The starting design is a 117-residue nanobody that sits against the probable cation efflux system protein CusF of Bordetella petrii, using its framework and its CDR2 and CDR3 loops. All structures and changes in binding are computational predictions, not measurements.

Target: MSQSSNSDSTAQSAEGTGAIDALDTQSGTVKLSHGPIKSLNWPAMTMSFPVAEKKLLQGLKVGDKVKFSLRNGSSSPVITKITPTQ

Starting design: EVQLVESGGGLVQTGGSLRLSCTASGSDTDLKDMGWYRQVPGTQYELVAGIFNYAKTLYEDSVKGRFTISRDNAKNTLYLQMNSLKPEDTGMYYCAGRTPGNLGLSWGQGTQVTVSS

The predicted pose of the binder on its target:
Amino acid sequence: MSQSSNSDSTAQSAEGTGAIDALDTQSGTVKLSHGPIKSLNWPAMTMSFPVAEKKLLQGLKVGDKVKFSLRNGSSSPVITKITPTQ
Amino acid sequence: EVQLVESGGGLVQTGGSLRLSCTASGSDTDLKDMGWYRQVPGTQYELVAGIFNYAKTLYEDSVKGRFTISRDNAKNTLYLQMNSLKPEDTGMYYCAGRTPGNLGLSWGQGTQVTVSS
């Protein structure tokens, strides 16, 4: 079983939480205001991320509080999982 | 390990320009991703502009057409050309970067940009 957060040992992955500031389901990006991720030396910040698959954004809306998983991507960190926390 | 040092901040009038520089040094300066982040007082950090995978640029919508990010690999230096500056661009500007295979960021100490009306 291969999961992007636990897949290849050469790829780094991480988890975070935040709130959705904007969604672009056509381009497959989400803008998040997320909490700190101390293991990555990331402060609380607002940043847009591409998602690995556009279907991950189905059912999400601006203002949703979410948890998400990231991995290294070819152009930027990529969201591999994103789900509401309520 | 890498150290990042920013310079070029200052006080400028609305409509003015500044060029920020960020020089990398240390044992591993192969920075796959580099970017400029800012913290405007009372807000979270935000990515202003980045170069990802050594070459792909990304800009926050509010700076598109006014700011240009570039890098000079021979000098291990990242630049941000900031034109048509507005008071809302005021903030502390940080350089950050990471090596291949890592999500984690190394951060500079920041350089202040103040845009007066």
């Amino acid at each position: 079983m291969s999961q992007s957060s636990n897949s290849d040992s050469t790829a780094q992955s991480a988890e975070g939480t935040g709130a959705i500031d904007a969604l672009d389901t056509q381009s497959g990006t989400v803008k998040l205001s997320h909490g700190p991720i101390k293991s990555l030396n990331w402060p609380a910040m607002t940043m847009s991320f591409p998602v690995a698959e556009k279907k991950l954004l189905q059912g999400l809306k601006v203002g949703d509080k979410v948890k998400f998983s990231l991995r290294n991507g070819s152009s930027s960190p990529v969201i591999t999982k994103i789900t509401p926390t309520q | 390990e890498v150290q990042l040092v920013e310079s070029g901040g200052g006080l400028v009038q609305t409509g003015g320009s500044l060029r920020l520089s960020c020089t990398a040094s240390g044992s591993d300066t192969d920075l796959k991703d580099m970017g400029w982040y800012r913290q405007v007082p009372g807000t979270q950090y935000e990515l202003v502009a980045g170069i990802f995978n050594y070459a792909k640029t990304l800009y926050e919508d509010s700076v598109k057409g006014r700011f240009t990010i570039s890098r000079d690999n021979a000098k291990n230096t990242l630049y941000l050309q900031m034109n048509s500056l507005k008071p809302e661009d005021t903030g502390m500007y940080y350089c950050a970067g990471r090596t291949p295979g890592n999500l984690g960021l190394s951060w500079g100490q920041g350089t202040q940009v103040t845009v007066s009306s």

Numbering is sequential along each chain, not by an antibody scheme. Framework Tyr37, Gln44, Tyr45 and Leu47 cover target Pro43 to Met47, and binder Glu60 forms a salt bridge with target Lys31. In CDR2, Phe52 and Asn53 meet target Ser74 to Ser76. In CDR3, Leu103 nestles among target residues including Leu40, Leu70 and Pro77, while Leu105 rests on target Trp42. All substitutions are in the binder.

## Variant 1

With lysine 32 to threonine, asparagine 102 to leucine, leucine 103 to glutamine and glycine 104 to isoleucine, predicted binding is far weaker than at the start. No reliable pose emerges. A polar amide may suit Leu103's largely nonpolar site poorly, but its effect is not isolated.

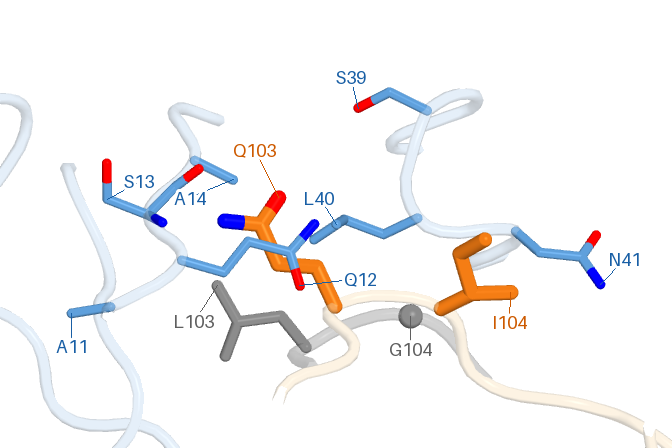
Leucine 103 to glutamine and glycine 104 to isoleucine, overlaid on the earlier pose near target Gln12 and Leu40, with old side chains gray, new ones orange and target residues blue. These views use one predicted model apiece and draw its polar contacts as dashes; the description keeps to bonds found in a majority of the models.

## Variant 2

Leucine 58 to glutamine with asparagine 102 to threonine raises predicted affinity, giving a new working design. Position 58 gains a marginal contact with target Ser48, and position 102 still grazes target Gln12 and Asn72. These contacts do not explain the gain.

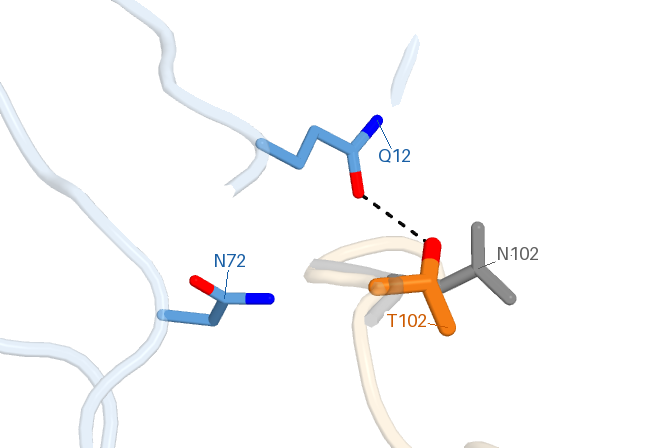
Asparagine 102 to threonine beside target Gln12 and Asn72.

## Variant 3

Once asparagine 53 to tyrosine and leucine 105 to tyrosine are introduced, binding is expected to fall sharply. The asparagine hydrogen-bonds to target Ser74's backbone and the leucine lies against target Trp42. Larger rings may crowd these sites, though the variant cannot be placed reliably.

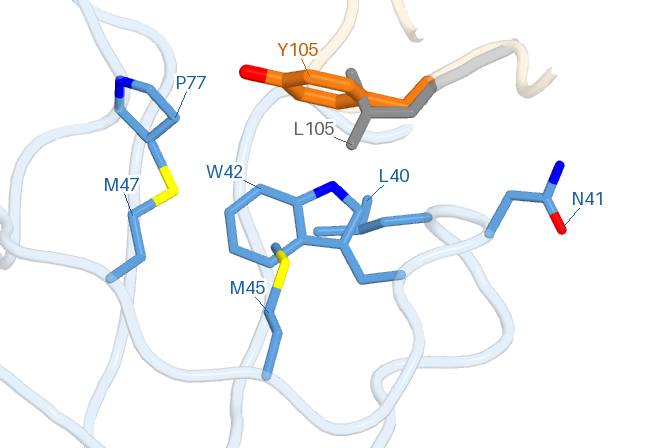
Leucine 105 to tyrosine near target Leu40, Asn41 and Trp42.

## Variant 4

With aspartate 28 to asparagine, phenylalanine 52 to tyrosine, threonine 102 to serine and glycine 104 to arginine, the binder is predicted to grip better, and all four carry forward. Arg104 packs against target Leu40 and Asn41, where glycine offers little, and ring 52 trades target Met47 for Ser75. Either could outweigh binder Asn53's lost hydrogen bond. Positions 28 and 102 make little or no contact.

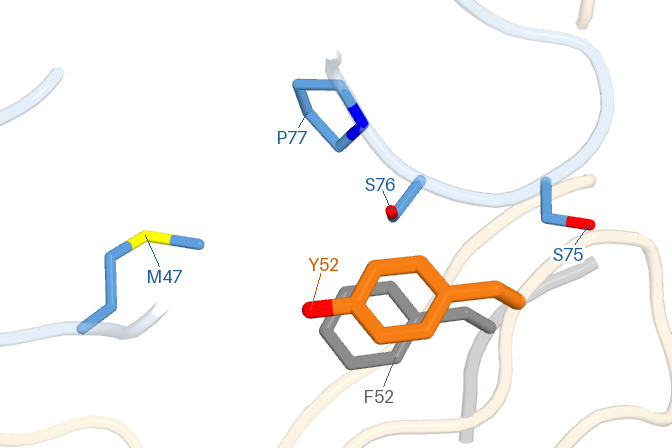
Phenylalanine 52 to tyrosine near target Met47, Ser75 and Ser76.

## Variant 5

With leucine 103 to isoleucine and leucine 105 to alanine, predicted binding is weaker than in the working design. Both retain their backbone hydrogen bonds, but Ile103 loses target Arg71 and Ala105 loses packing with target Trp42, suggesting that side-chain shape and reach matter.

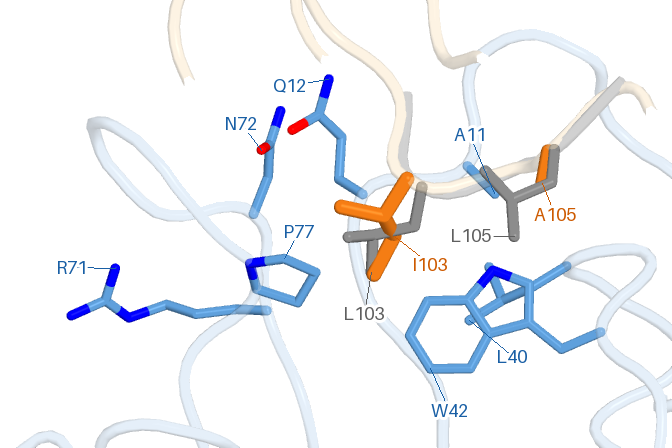
Leucine 103 to isoleucine and leucine 105 to alanine near target Trp42 and Arg71.

## Variant 6

Serine 102 to aspartate with leucine 105 to histidine sends predicted affinity sharply down. Asp102 makes no lasting contact. His105 adds a hydrogen bond to target Trp42, but binder Tyr45 loses one to target Ala44. A polar ring may be a poor replacement for leucine's nonpolar surface.

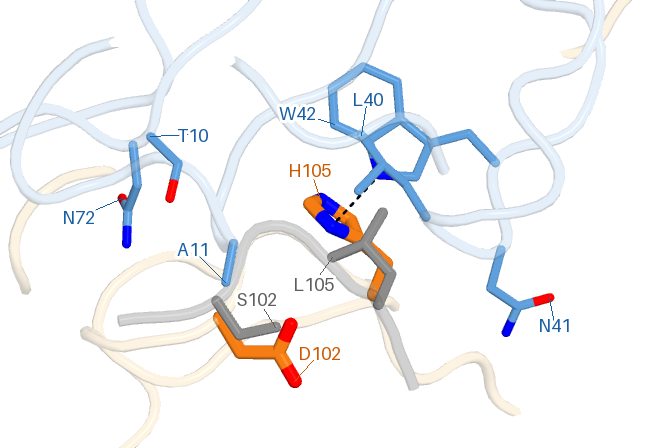
Leucine 105 to histidine and serine 102 to aspartate near target Trp42 and Ala11.

## Variant 7

After glycine 101 to valine and leucine 105 to tyrosine, binding is expected to decrease. Both keep their contacts and CDR3 gains hydrogen bonds, but framework Gln44 loses its bond to target Thr46, and framework Tyr45 leaves target Met45. A bulkier loop may unseat the framework.

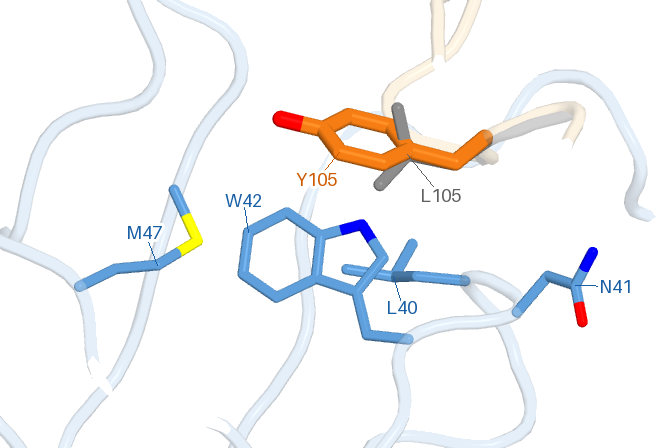
Leucine 105 to tyrosine near target Trp42 and Met47.

## Variant 8

With threonine 99 to proline and serine 102 to threonine, the modelled grip improves, and this becomes the working design. Position 99 has no stable target contact before or after, and position 102 stays peripheral. Proline restricts the backbone and may steady CDR3, but the contacts offer no explanation.

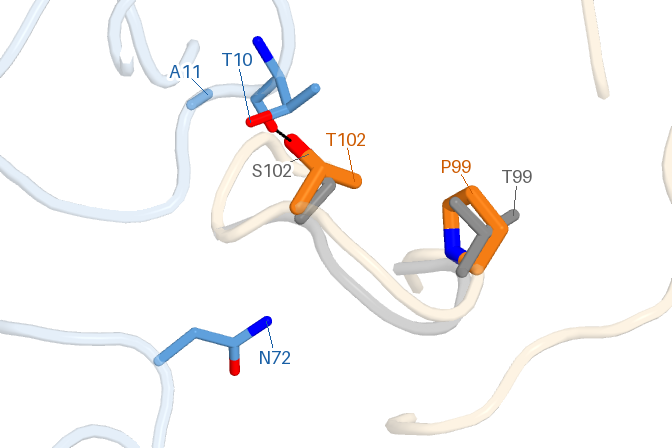
Serine 102 to threonine and threonine 99 to proline, with target Thr10, Ala11 and Asn72.

## Variant 9

With threonine 102 to asparagine and arginine 104 to proline, predicted binding is far weaker than in the working design. Asn102 engages target Gln12, but position 104 loses its hydrogen bond to target Ser39's backbone, and binder Leu103 loses its bond to target Ala11. Proline may distort the loop here.

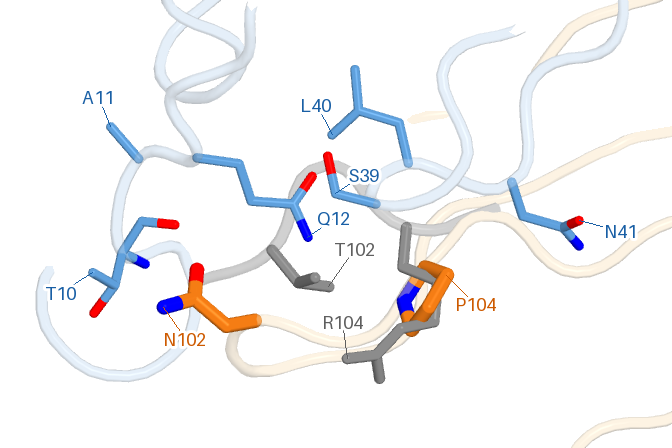
Arginine 104 to proline and threonine 102 to asparagine near target Gln12 and Ser39, with the old binder overlaid on the new pose.

## Variant 10

Asparagine 53 to serine with leucine 103 to lysine greatly lowers predicted affinity. Ser53 hydrogen-bonds to target Ser74's backbone, but Lys103 gives up packing with target Ser13, Arg71, Asn72 and Pro77. Burying a charge at this site is probably costly.

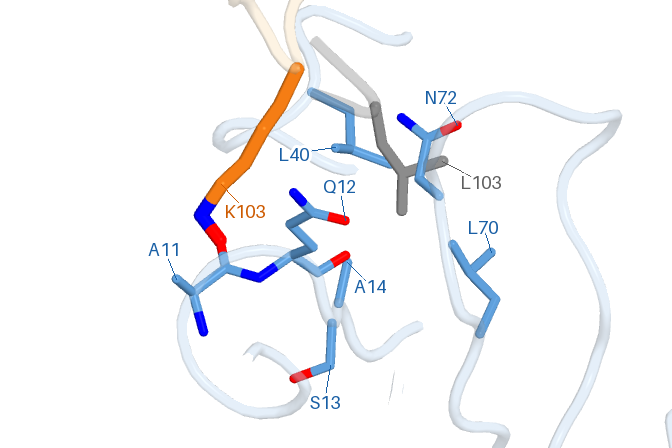
Leucine 103 to lysine near target Gln12, Leu40 and Leu70.

## Variant 11

Once lysine 32 to tyrosine, tyrosine 52 to tryptophan, asparagine 53 to aspartate and arginine 104 to methionine are combined, binding is expected to drop steeply. Position 32 switches its hydrogen bonding from target Ser75 to Gly73 and Ser74, Trp52 trades target Ser75 and Pro77 for Met47, and Asp53 loosens from target Ser74. Met104 retains target Leu40 but loses the Ser39 bond. Any of these could contribute.

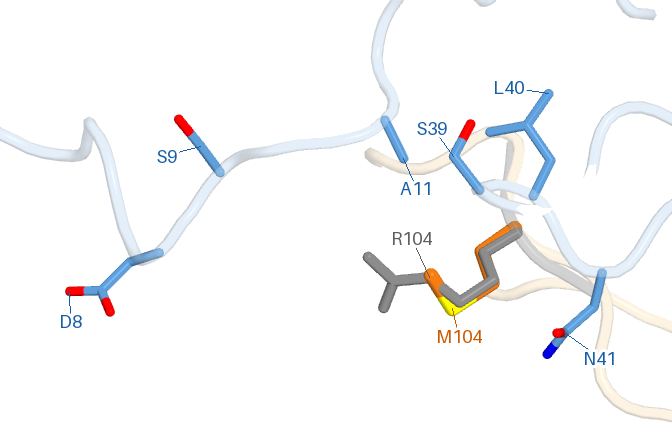
Arginine 104 to methionine near target Ser39 and Leu40.

## Variant 12

With glutamine 58 to glutamate, arginine 98 to glutamate, glycine 101 to methionine and arginine 104 to lysine, the predicted grip is far worse. The first three positions only skim the target, before and after. Lys104 keeps the charge but loses the bond to target Ser39, and two framework hydrogen bonds disappear, plausibly adding to the cost.

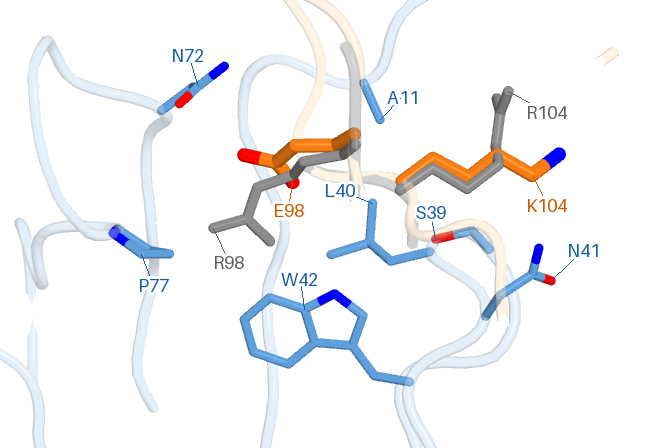
Arginine 104 to lysine and arginine 98 to glutamate near target Ser39 and Asn72.

## Variant 13

In the variant combining tyrosine 52 to serine and glycine 101 to glutamate, computed binding is far weaker. Glu101 gains hydrogen bonds to target Gln12, while the small Ser52 loses target Ser76 and Pro77. The new bonds apparently cannot replace the ring's packing.

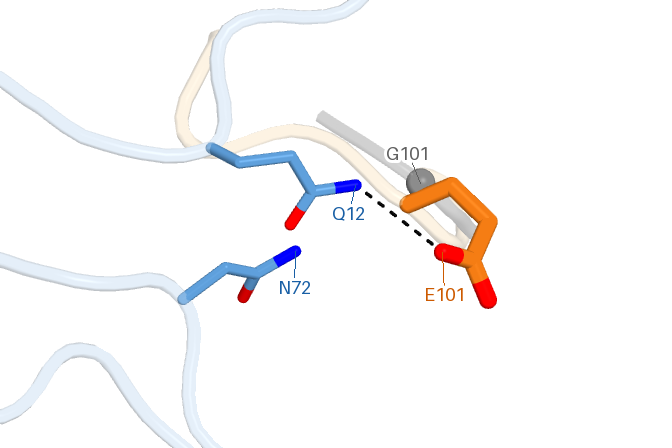
Glycine 101 to glutamate beside target Gln12 and Asn72.

## Variant 14

Threonine 102 to serine with leucine 103 to serine lowers predicted affinity. Position 102 loses its faint contacts, and Ser103 packs only against target Gln12, without the backbone bonds to target Ala11 and Trp42. Serine seems too small and polar for leucine's place.

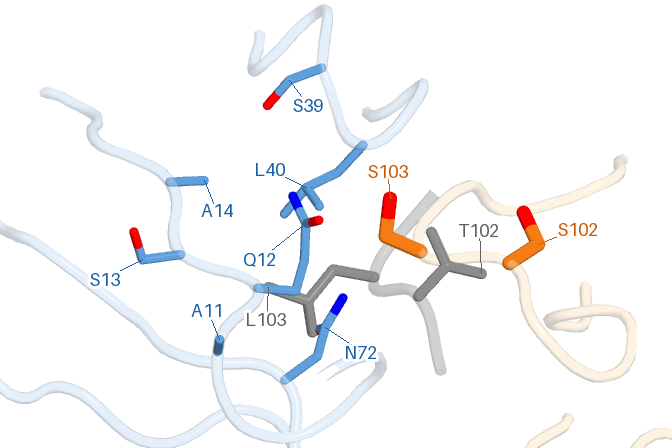
Leucine 103 to serine and threonine 102 to serine near target Gln12 and Leu40.

## Variant 15

After tyrosine 52 to aspartate and arginine 104 to tyrosine, binding is expected to decrease greatly. Asp52 retains only target Ser75, and Tyr104 lies against target Leu40 and Asn41 without bonding to Ser39. Both losses may contribute.

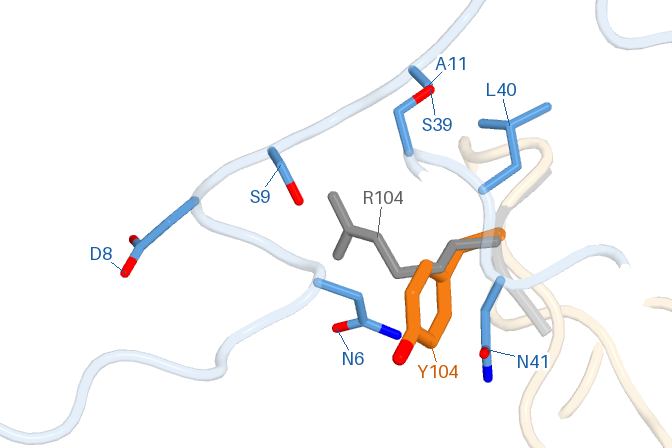
Arginine 104 to tyrosine near target Ser39, Leu40 and Asn41.

## Variant 16

With aspartate 33 to asparagine, tyrosine 52 to tryptophan, glycine 101 to serine and leucine 105 to tryptophan, the binder is predicted to grip far worse. Asn33 and Ser101 gain hydrogen bonds, and Trp105 still meets target Trp42. However, Trp52 leaves target Ser75 to Pro77 for Met47, which binder Leu47 no longer contacts, suggesting crowding.

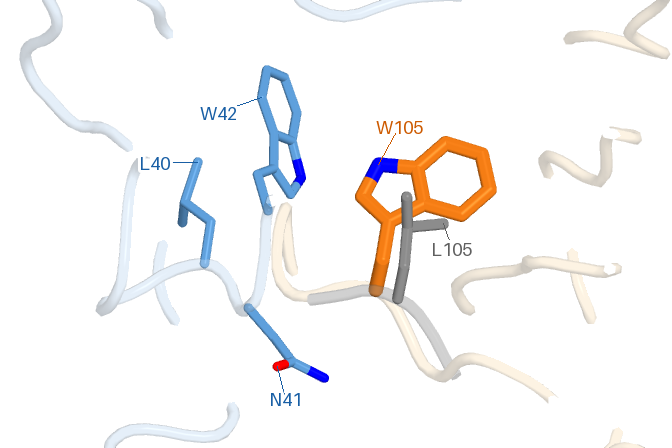
Leucine 105 to tryptophan beside target Leu40, Asn41 and Trp42.

## Variant 17

With tyrosine 52 to leucine and leucine 105 to phenylalanine, modelled binding is far weaker than in the working design. Phe105 preserves its position's contacts, but Leu52 disengages and binder Leu47 loses target Thr46 and Met47. As in earlier posed variants, a ring at 105 accompanies framework losses.

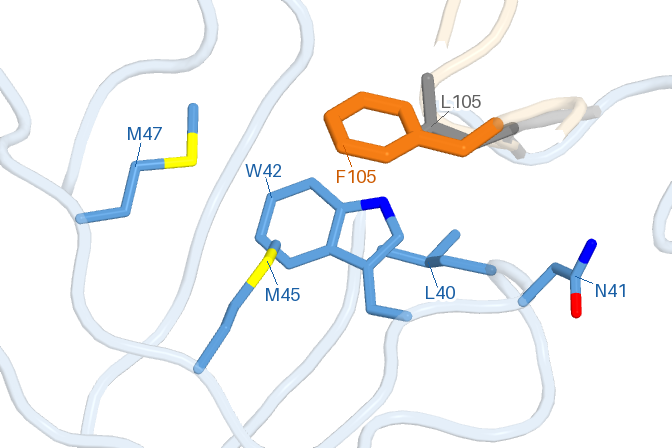
Leucine 105 to phenylalanine near target Trp42, Met45 and Met47.

## Variant 18

Tyrosine 52 to alanine, arginine 98 to histidine, glycine 101 to serine and leucine 103 to valine together cut predicted affinity sharply. His98 stays marginal and Ser101 gains a backbone bond to target Gln12. Ala52 and Val103 both lose target Pro77, and Val103 also loses target Gln12, Ser13 and Arg71, so reduced packing is a likely cause.

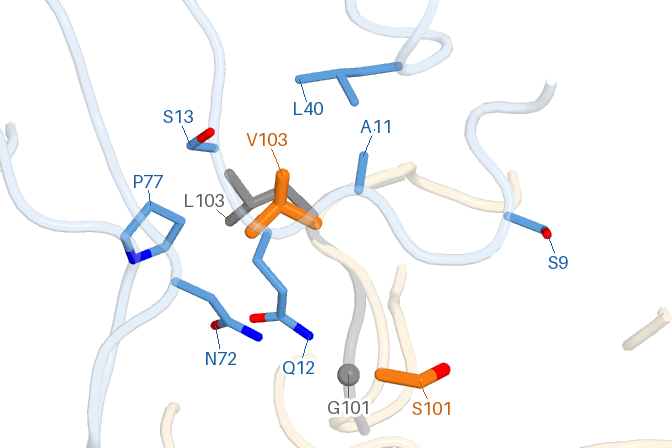
Leucine 103 to valine and glycine 101 to serine near target Gln12, Leu40 and Pro77.

## Final design and target preferences

The best design is variant 8, with a confidently modelled interface and far stronger predicted binding than the start. It carries Asn28, Tyr52, Gln58, Pro99, Thr102 and Arg104.

Final design: EVQLVESGGGLVQTGGSLRLSCTASGSNTDLKDMGWYRQVPGTQYELVAGIYNYAKTQYEDSVKGRFTISRDNAKNTLYLQMNSLKPEDTGMYYCAGRPPGTLRLSWGQGTQVTVSS

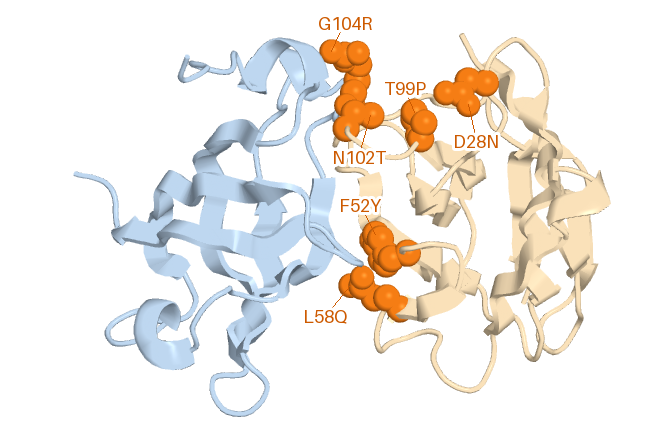
The final complex, with the target pale blue, the binder pale orange and side chains that differ from the start as orange spheres.

No substitution is tested alone, so individual preferences are inferred. The predictions favor leucine at binder position 103, filling the site around target Leu40 and Pro77, and at 105, against target Trp42, both secured by backbone hydrogen bonds. They favor arginine at 104, reaching target Ser39's backbone, and a tyrosine-sized ring at 52, spanning target Ser75 to Pro77. Binder Gln58, Pro99 and Thr102 accompany gains with little direct contact.

Framework Gln44, Tyr45 and Leu47 are best kept seated along target Pro43 to Met47. The predictions disfavor polar, charged or beta-branched residues at 103, rings or alanine at 105, smaller residues or tryptophan at 52, and extra hydrogen bonds gained at the expense of packing.